# Mutating a minibinder against a deazaflavin-dependent oxidoreductase

A phenylalanine projecting from a helix is the landmark of this site on a nitroreductase family deazaflavin-dependent oxidoreductase from Nocardia uniformis. The binder is a 63-residue protein with three helices. Every structure and binding outcome described here is computed, and none is measured.

Target sequence: MNGRIGGHLPGWPSARILLLDHIGAKSGIHRTSPLMYHDEGEFVAVVASKGGQPTHPAWFHNLKANPDTTIQIDSAVQRVRARVATDAERDSLWQRCVAFYPGYEFFQRITRGRKIPIVILEPRE

Starting binder sequence: MYAEYVFLEQQFGVDPTNERAVVRQLRKLRRMARRVIKKGDPEDKKAAAKYLKTVEKALAAPQ

Here is the predicted structure of the unmutated complex.
């Protein structure tokens, strides 16, 4: 059993986790990955920090290649379209994301020239 | 579950139910943050200090 479950514990803030479906950009292999997400009301944001490593995570490239996919938050499955936040959108979202998880700012500082992208997951259909 | 445990799985492939692996990865991040605090530029030191608090909370969490 995976111990990865989206949601939160009553009375205390916890990581908000979604399960992201994505398709390998080269392999075509269907994958599901757990990600911390940030609820922006009309959309969900996920941060491609990869722990401060110099390259983007595989799911970022996979979503760029196949942006129409699904996510699961708790028991709810949602159809979404992924897009990379514009610079203006990122500046606004980044401030809120760092407020919830200071590690993003640290990872941004230690990366060597990679501006950490934010991916916006919008409902589709 | 702490954000750090889930973040460790998504970023480093560490099973969040494997406590020894989680603690090992948190200790690596603590060492990295401490190194930056000692030898980094002022803004890097500030970010590292803030992150170190988060890591230390996760390491202090009761069983």
């Amino acid at each position: 059993m995976n111990g990865r479950i989206g949601g939160h514990l009553p009375g205390w803030p916890s990581a908000r986790i979604l399960l992201l479906d994505h398709i390998g950009a080269k392999s075509g292999i269907h994958r599901t990955s757990p990600l911390m997400y940030h609820d922006e009301g009309e959309f969900v944001a996920v941060v491609a920090s990869k722990g401060g490593q110099p390259t983007h995570p595989a799911w970022f490239h996979n979503l760029k290649a196949n942006p129409d996919t699904t996510i699961q938050i708790d028991s709810a499955v949602q159809r979404v379209r992924a897009r990379v936040a514009t610079d203006a959108e990122r500046d606004s979202l980044w401030q809120r994301c760092v407020a919830f998880y200071p590690g993003y700012e640290f990872f941004q500082r230690i990366t060597r020239g990679r501006k950490i992208p934010i991916v916006i997951l919008e409902p589709r259909e | 579950m702490y954000a750090e445990y889930v973040f460790l799985e998504q970023q480093f492939g560490v099973d969040p139910t494997n406590e020894r692996a989680v603690v090992r990865q948190l200790r690596k991040l603590r060492r990295m943050a401490r190194r930056v605090i000692k030898k980094g530029d002022p803004e890097d030191k500030k970010a590292a200090a803030k992150y170190l608090k988060t890591v230390e909370k996760a390491l202090a969490a009761p069983q």

At the start, binder helices 2 and 3 gather around that phenylalanine, target F106, while helix 1 lies against neighboring strands and loops. Each step mutates the incumbent, meaning the best design so far, and is judged against it.

## 1. Y51F

Binder Y51, in helix 3, packs against target G103, F106 and F107. For Y51F, the predicted call is no appreciable difference, and the starting design remains the incumbent. Phenylalanine keeps the ring and drops the hydroxyl, but the variant's placement is too uncertain to show which contacts survive.

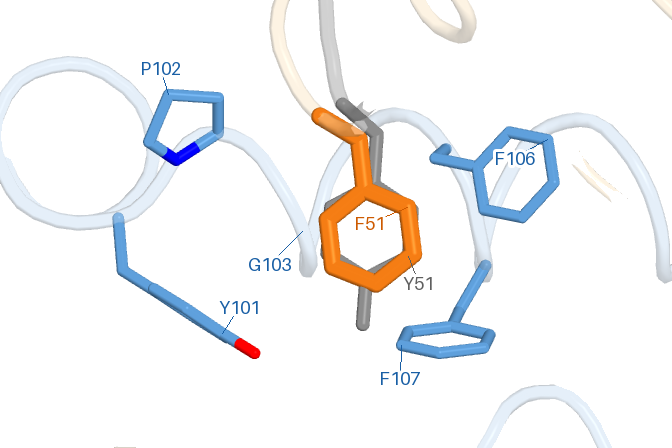
Y51F near target G103, F106 and F107, with the old side chain gray, the new one orange and target residues blue. Each close-up shows one of several predicted models, with close polar atoms joined by dashes; only those that persist from model to model count as bonds in the text.

## 2. E9M

Binder E9, in helix 1, forms a salt bridge with target R4 and rests on target P34. It seems that E9M, placed in the incumbent, is unfavorable to predicted binding, and it is dropped. No reliable pose emerges. Methionine has similar reach but lacks the charge that pairs with arginine, which may be the cost.

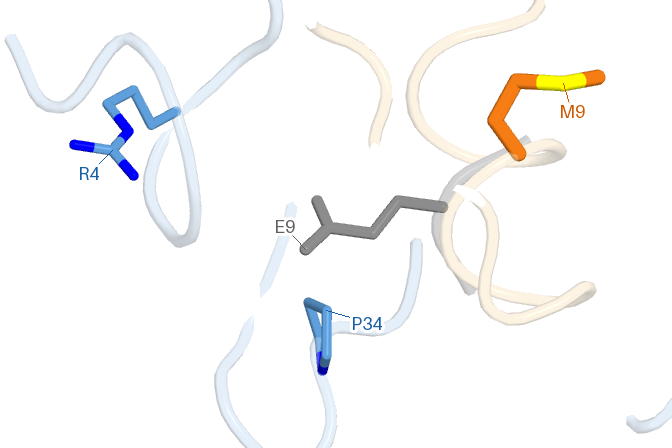
E9M beside target R4 and P34.

## 3. A48S

Binder A48, in helix 3, touches target F106. With A48S under evaluation, the result is a looser predicted binder than the incumbent, which stays. The new contacts are uncertain, though a polar hydroxyl plausibly suits the aromatic surface less well than alanine's methyl group.

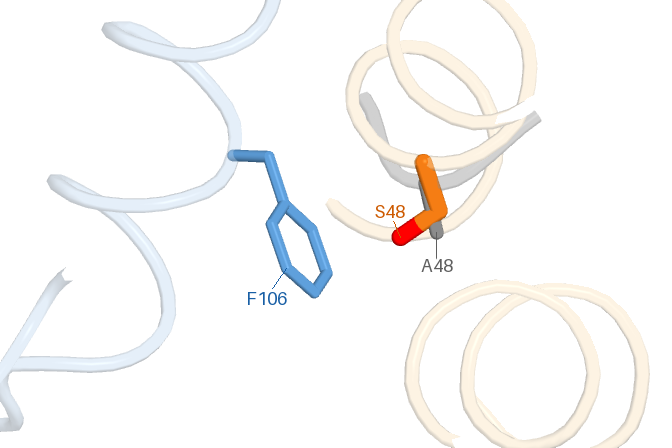
A48S beside target F106.

## 4. Y51K

The ring of binder Y51 lies against target G103, F106 and F107. If Y51K is introduced, binding is predicted to weaken, so tyrosine is kept. The variant has no dependable pose. A flexible, charged lysine is probably a poor substitute for a flat ring on this nonpolar patch.

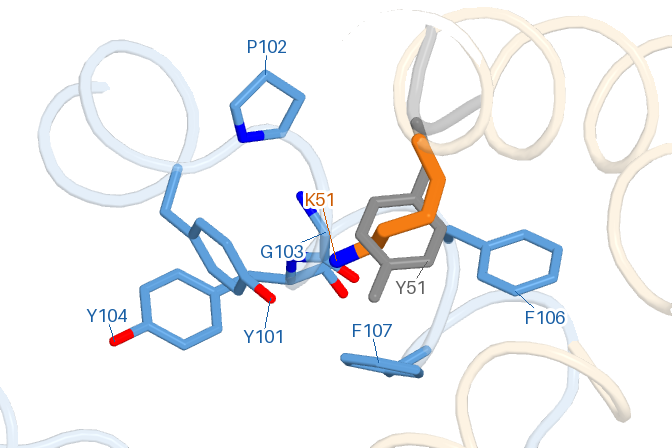
Y51K laid onto the earlier design's pose, near target G103, F106 and F107.

## 5. A47G

Binder A47, in helix 3, packs against target E105. If the binder takes on A47G, its engagement is expected to suffer, and the incumbent stands. The complex cannot be modelled with confidence. Glycine removes the contacting methyl group and tends to destabilize helices, and either effect could matter.

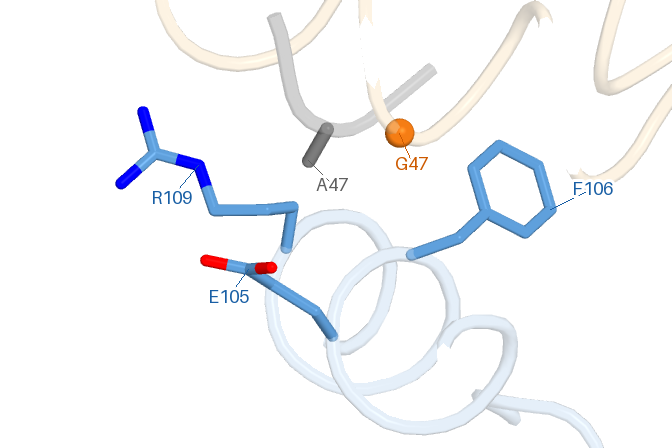
A47G near target E105, F106 and R109.

## 6. F12L and E43H

Binder F12, in helix 1, grazes target G51 and Q53, while binder E43, in helix 3, packs against target R109 and forms a salt bridge with it. For F12L with E43H, the predicted call is worse, and neither is kept. The pose is unresolved. Losing an acid beside arginine is a possible cause, but the two mutations are not tested separately.

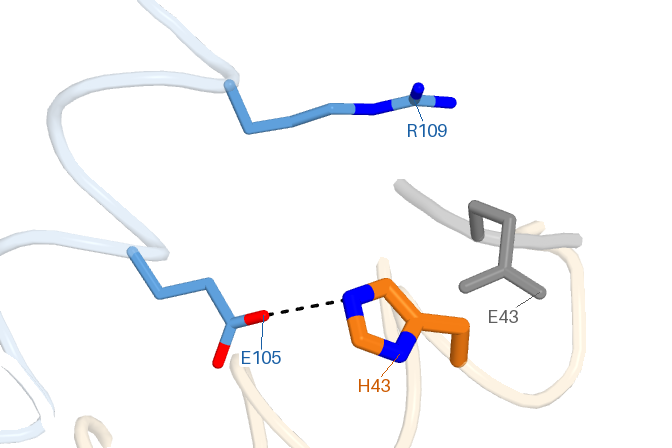
E43H near target E105 and R109.

## 7. E9P

Binder E9 pairs with target R4 and touches target P34. E9P appears unfavorable to predicted binding and is discarded. No trustworthy contacts can be assigned. Proline lacks both the carboxylate and the backbone NH that a helix uses for hydrogen bonding, so it may also distort helix 1.

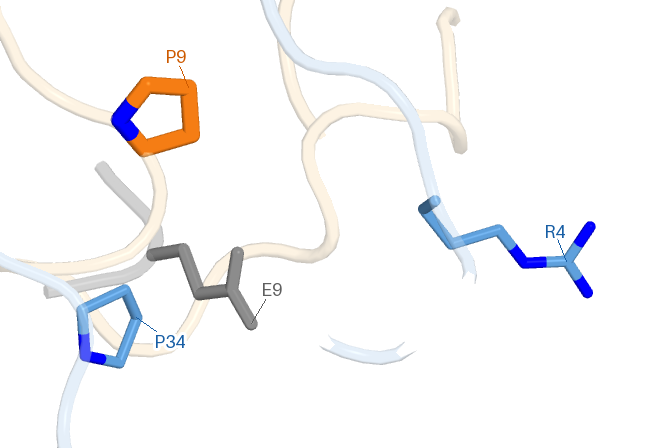
E9P beside target R4 and P34.

## 8. A47E

The methyl group of binder A47 rests on target E105. Evaluating A47E gives a design predicted to bind more loosely than the incumbent, so alanine stays. Its position on the target is uncertain, but a larger, acidic side chain could crowd or repel the target glutamate.

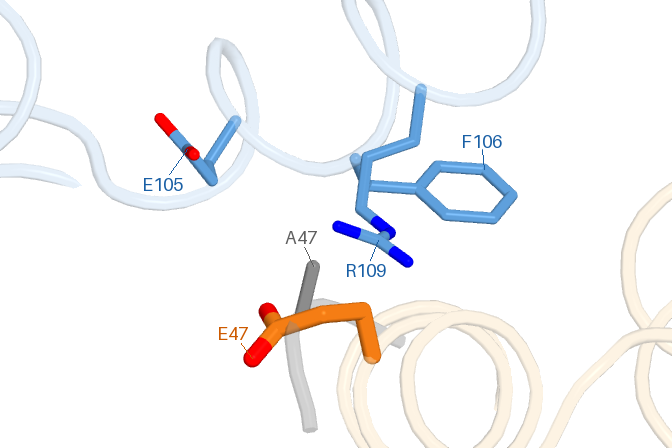
A47E near target E105, F106 and R109.

## 9. F7K and A33L

Binder F7, in helix 1, packs against target G51, Y101 and F107, and binder A33, in helix 2, only brushes target F106. If F7K and A33L are introduced together, modelled binding weakens, and both are dropped. No clear pose results. Lysine may put a charge in nonpolar surroundings, or leucine may crowd the interface; this pair cannot distinguish the two.

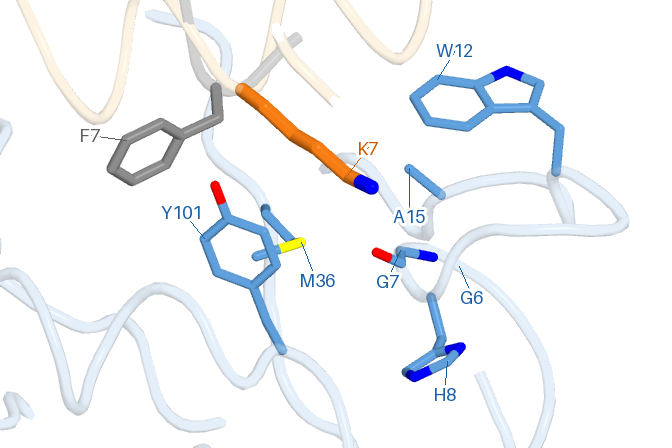
F7K with target W12, A15, M36 and Y101 among the residues drawn.

## 10. E9L and P16E

Binder E9 contacts target R4 and P34, and binder P16, in a loop, lightly touches the same arginine. If the binder takes on E9L and P16E, its predicted engagement is impaired, leaving the incumbent unchanged. The new contacts are unknown. An acid in the loop apparently does not make up for the one removed from helix 1.

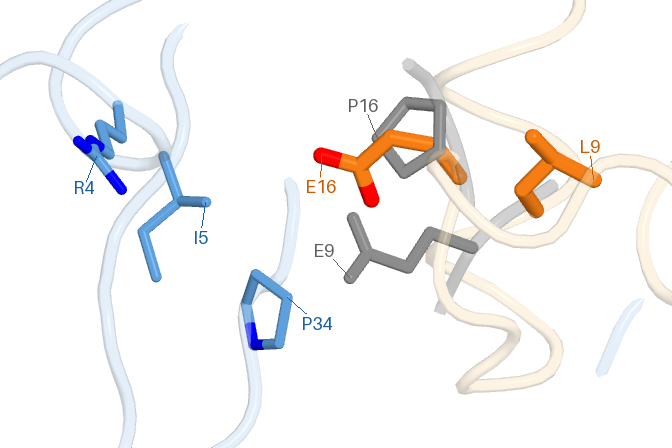
E9L and P16E near target R4, I5 and P34.

## 11. E9L

Here binder E9, the partner of target R4 and P34, changes alone. For E9L, the predicted call is worse, and glutamate is retained. Again the pose is unreliable, but leucine evidently does harm without P16E. Methionine, proline and leucine all lack polar side-chain groups, suggesting that this position needs a polar contact.

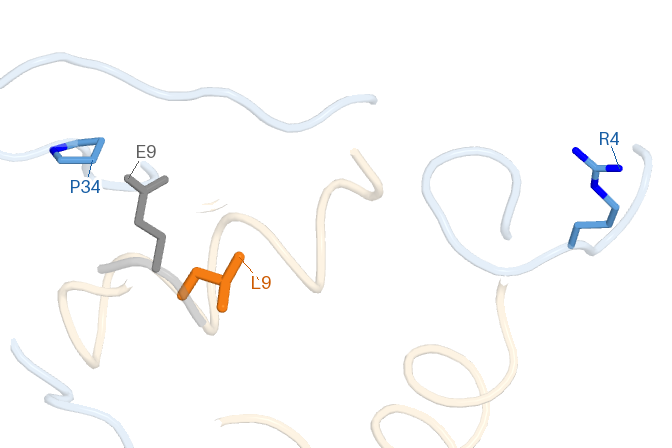
E9L beside target R4 and P34.

## 12. K50R

Binder K50, in helix 3, packs against target P102. It seems that K50R is inconsequential for predicted binding, so it is not adopted. Arginine keeps the proline contact and adds a salt bridge with target E105. Such a pair may gain little if it is exposed, because water competes for both charges.

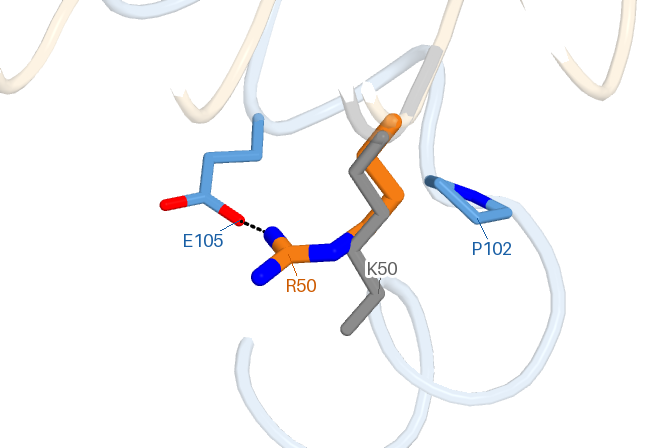
K50R beside target P102 and E105.

## 13. D44W

Binder D44, in helix 3, lies against target R109. D44W is evaluated next and yields a looser predicted binder, so the incumbent holds. The variant cannot be placed reliably. Tryptophan can stack on arginine, but here its bulk or the loss of a complementary charge may outweigh any such benefit.

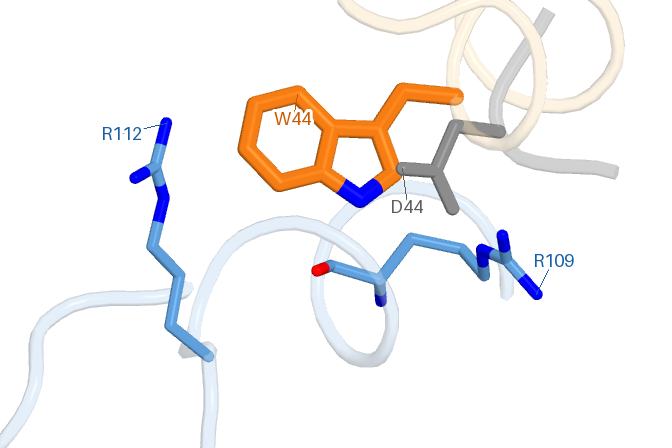
D44W near target R109 and R112.

## 14. A47Y and Y51I

In helix 3, binder A47 touches target E105, and binder Y51 covers target G103, F106 and F107. If A47Y and Y51I are introduced, binding is expected to weaken, and the pair is set aside. No firm pose is available. Moving the ring one helical turn could both crowd binder position 47 and leave the phenylalanines poorly covered, though neither effect is isolated.

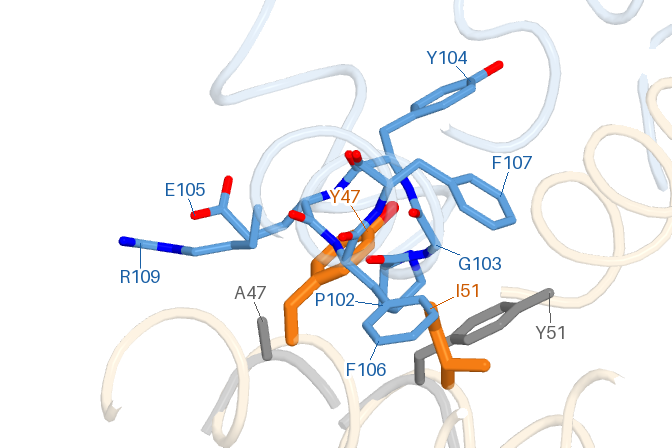
A47Y and Y51I laid onto the earlier design's pose, near target G103, E105, F106 and F107.

## 15. F7M

Binder F7 sits against target G51, Y101 and F107. If the binder takes on F7M, its predicted engagement is greatly enhanced, and this variant becomes the incumbent. Methionine keeps target Y101 and reaches target M36, giving up the other contacts. Its flexible, nonpolar chain probably fits between those residues better than a rigid ring, which may let helix 1 settle more closely.

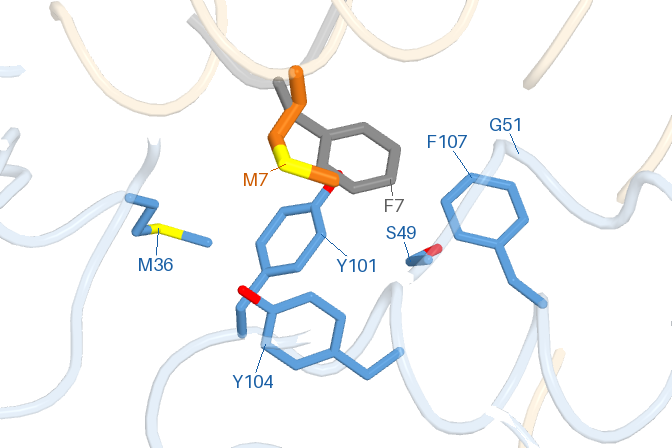
F7M near target M36, G51, Y101 and F107.

## 16. L29V and T54V

In the M7 incumbent, binder L29, in helix 2, packs against target F107. Binder T54, in helix 3, touches target W12 and P102 and shares a backbone-mediated hydrogen bond with that tryptophan. For L29V with T54V, the predicted call is far worse, and the pair is rejected.

Binder V29 has no persistent target contact, while V54 keeps its packing but loses the hydrogen bond. Binder Q10 also loses its hydrogen bond to the backbone of target P34. Shortening the leucine may leave a gap, but either mutation could contribute.

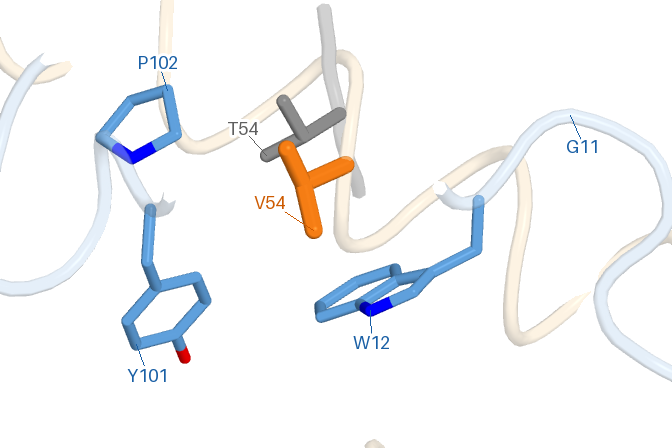
T54V near target W12, Y101 and P102.

## 17. V6F and A58L

Binder V6, in helix 1, packs against target I17, P34 and L35, while binder A58, in helix 3, grazes target L9 and W12. Together, V6F and A58L seem unfavorable to predicted binding, and the M7 incumbent stays. Binder F6 adds target M36 to its contacts, L58 brushes only target L9, and binder L29 loses target F107. The extra bulk may shift the binder, although neither mutation can be singled out.

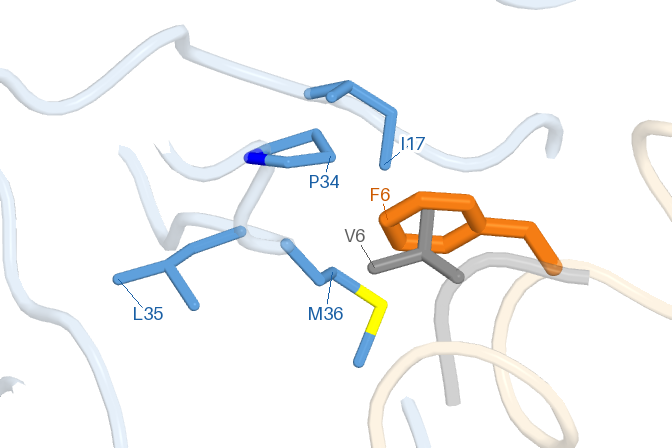
V6F beside target I17, P34, L35 and M36.

## 18. Y51F

With M7 present, binder Y51 packs against target Y101, G103, F106 and F107. Y51F, evaluated on this background, gives a looser predicted binder and is not kept. Phenylalanine touches the same residues, so the contacts do not explain the decline. Since the mutation is roughly neutral in step 1, the hydroxyl's value may depend on the rest of the interface.

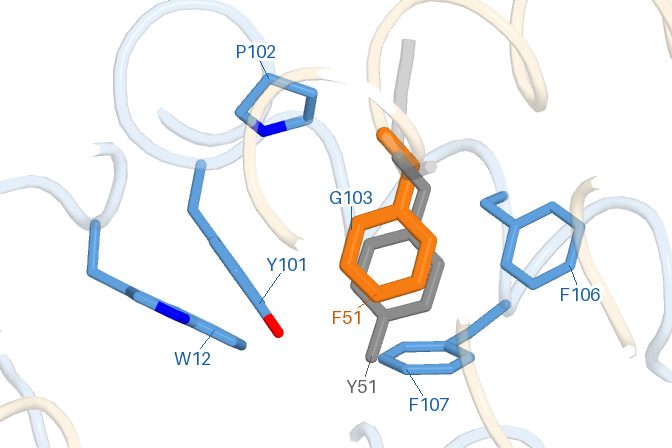
Y51F near target Y101, G103, F106 and F107.

## 19. Q11D and T54V

Binder Q11, in helix 1, packs against the target loop of S49, K50 and G51 and hydrogen-bonds to its backbone. Binder T54 contacts target W12 and P102. If Q11D and T54V are introduced, predicted binding improves greatly, and both are carried forward.

Binder D11 keeps the loop packing and the backbone bonds to target K50 and G51, and now bonds to the side chain of target S49. Binder V54 keeps only target P102. Elsewhere, binder V6 gains target M36, binder M7 gains target Y104, and binder E9 gains target P34.

A short carboxylate plausibly suits the loop's cluster of hydrogen-bond donors, and valine suits a proline ring, but neither mutation is tested alone. The binder Q10 bond to target P34 and the binder L29 contact with target F107 disappear here too, so those losses alone cannot explain step 16.

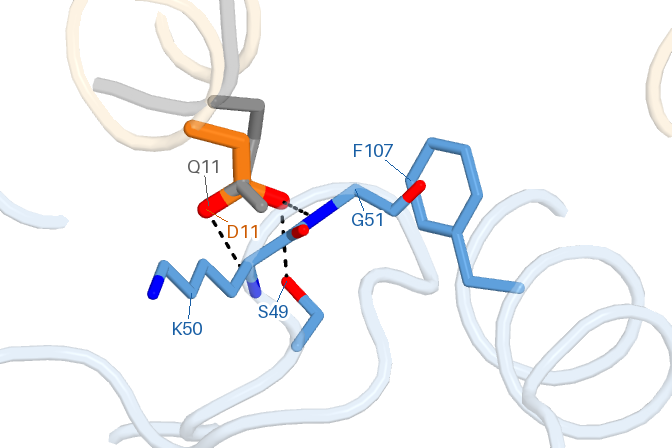
Q11D beside target S49, K50 and G51.

## What the target favors

The best design carries F7M, Q11D and T54V. Its modelled interface is confident, and it is predicted to bind far better than the start.

Final binder sequence: MYAEYVMLEQDFGVDPTNERAVVRQLRKLRRMARRVIKKGDPEDKKAAAKYLKVVEKALAAPQ

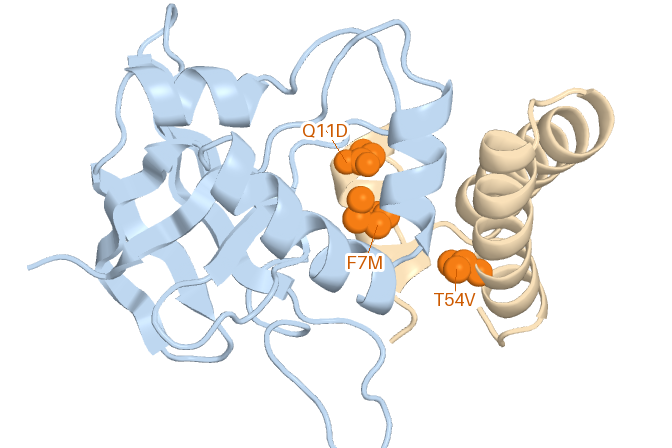
The final complex, with the target pale blue, the binder pale orange and side chains that differ from the start as orange spheres.

In binder helix 1, the predictions favor a flexible, nonpolar methionine at position 7, against target M36, Y101 and Y104. This is the only gain traced to a single mutation. They also favor polar neighbors: binder D11 bonds to the target S49–G51 loop, binder Q10 to the backbone of target M36 and V47, and binder E9 to the backbone of target M1 in the final model.

Around target F106, the predictions favor tyrosine at binder position 51 and small alanines at 47 and 48, with binder M32 and V36 completing the nonpolar cover. Binder E43 and D44 offer acids to target R109, and binder V54 rests on target P102, although its own contribution is unresolved.

The predictions disfavor nonpolar replacements at binder position 9, lysine at 51, glycine or glutamate at 47, serine at 48 and tryptophan at 44. Many of these variants lack reliable poses, so the reasons remain tentative. An added salt bridge or a larger side chain does not by itself improve predicted binding here.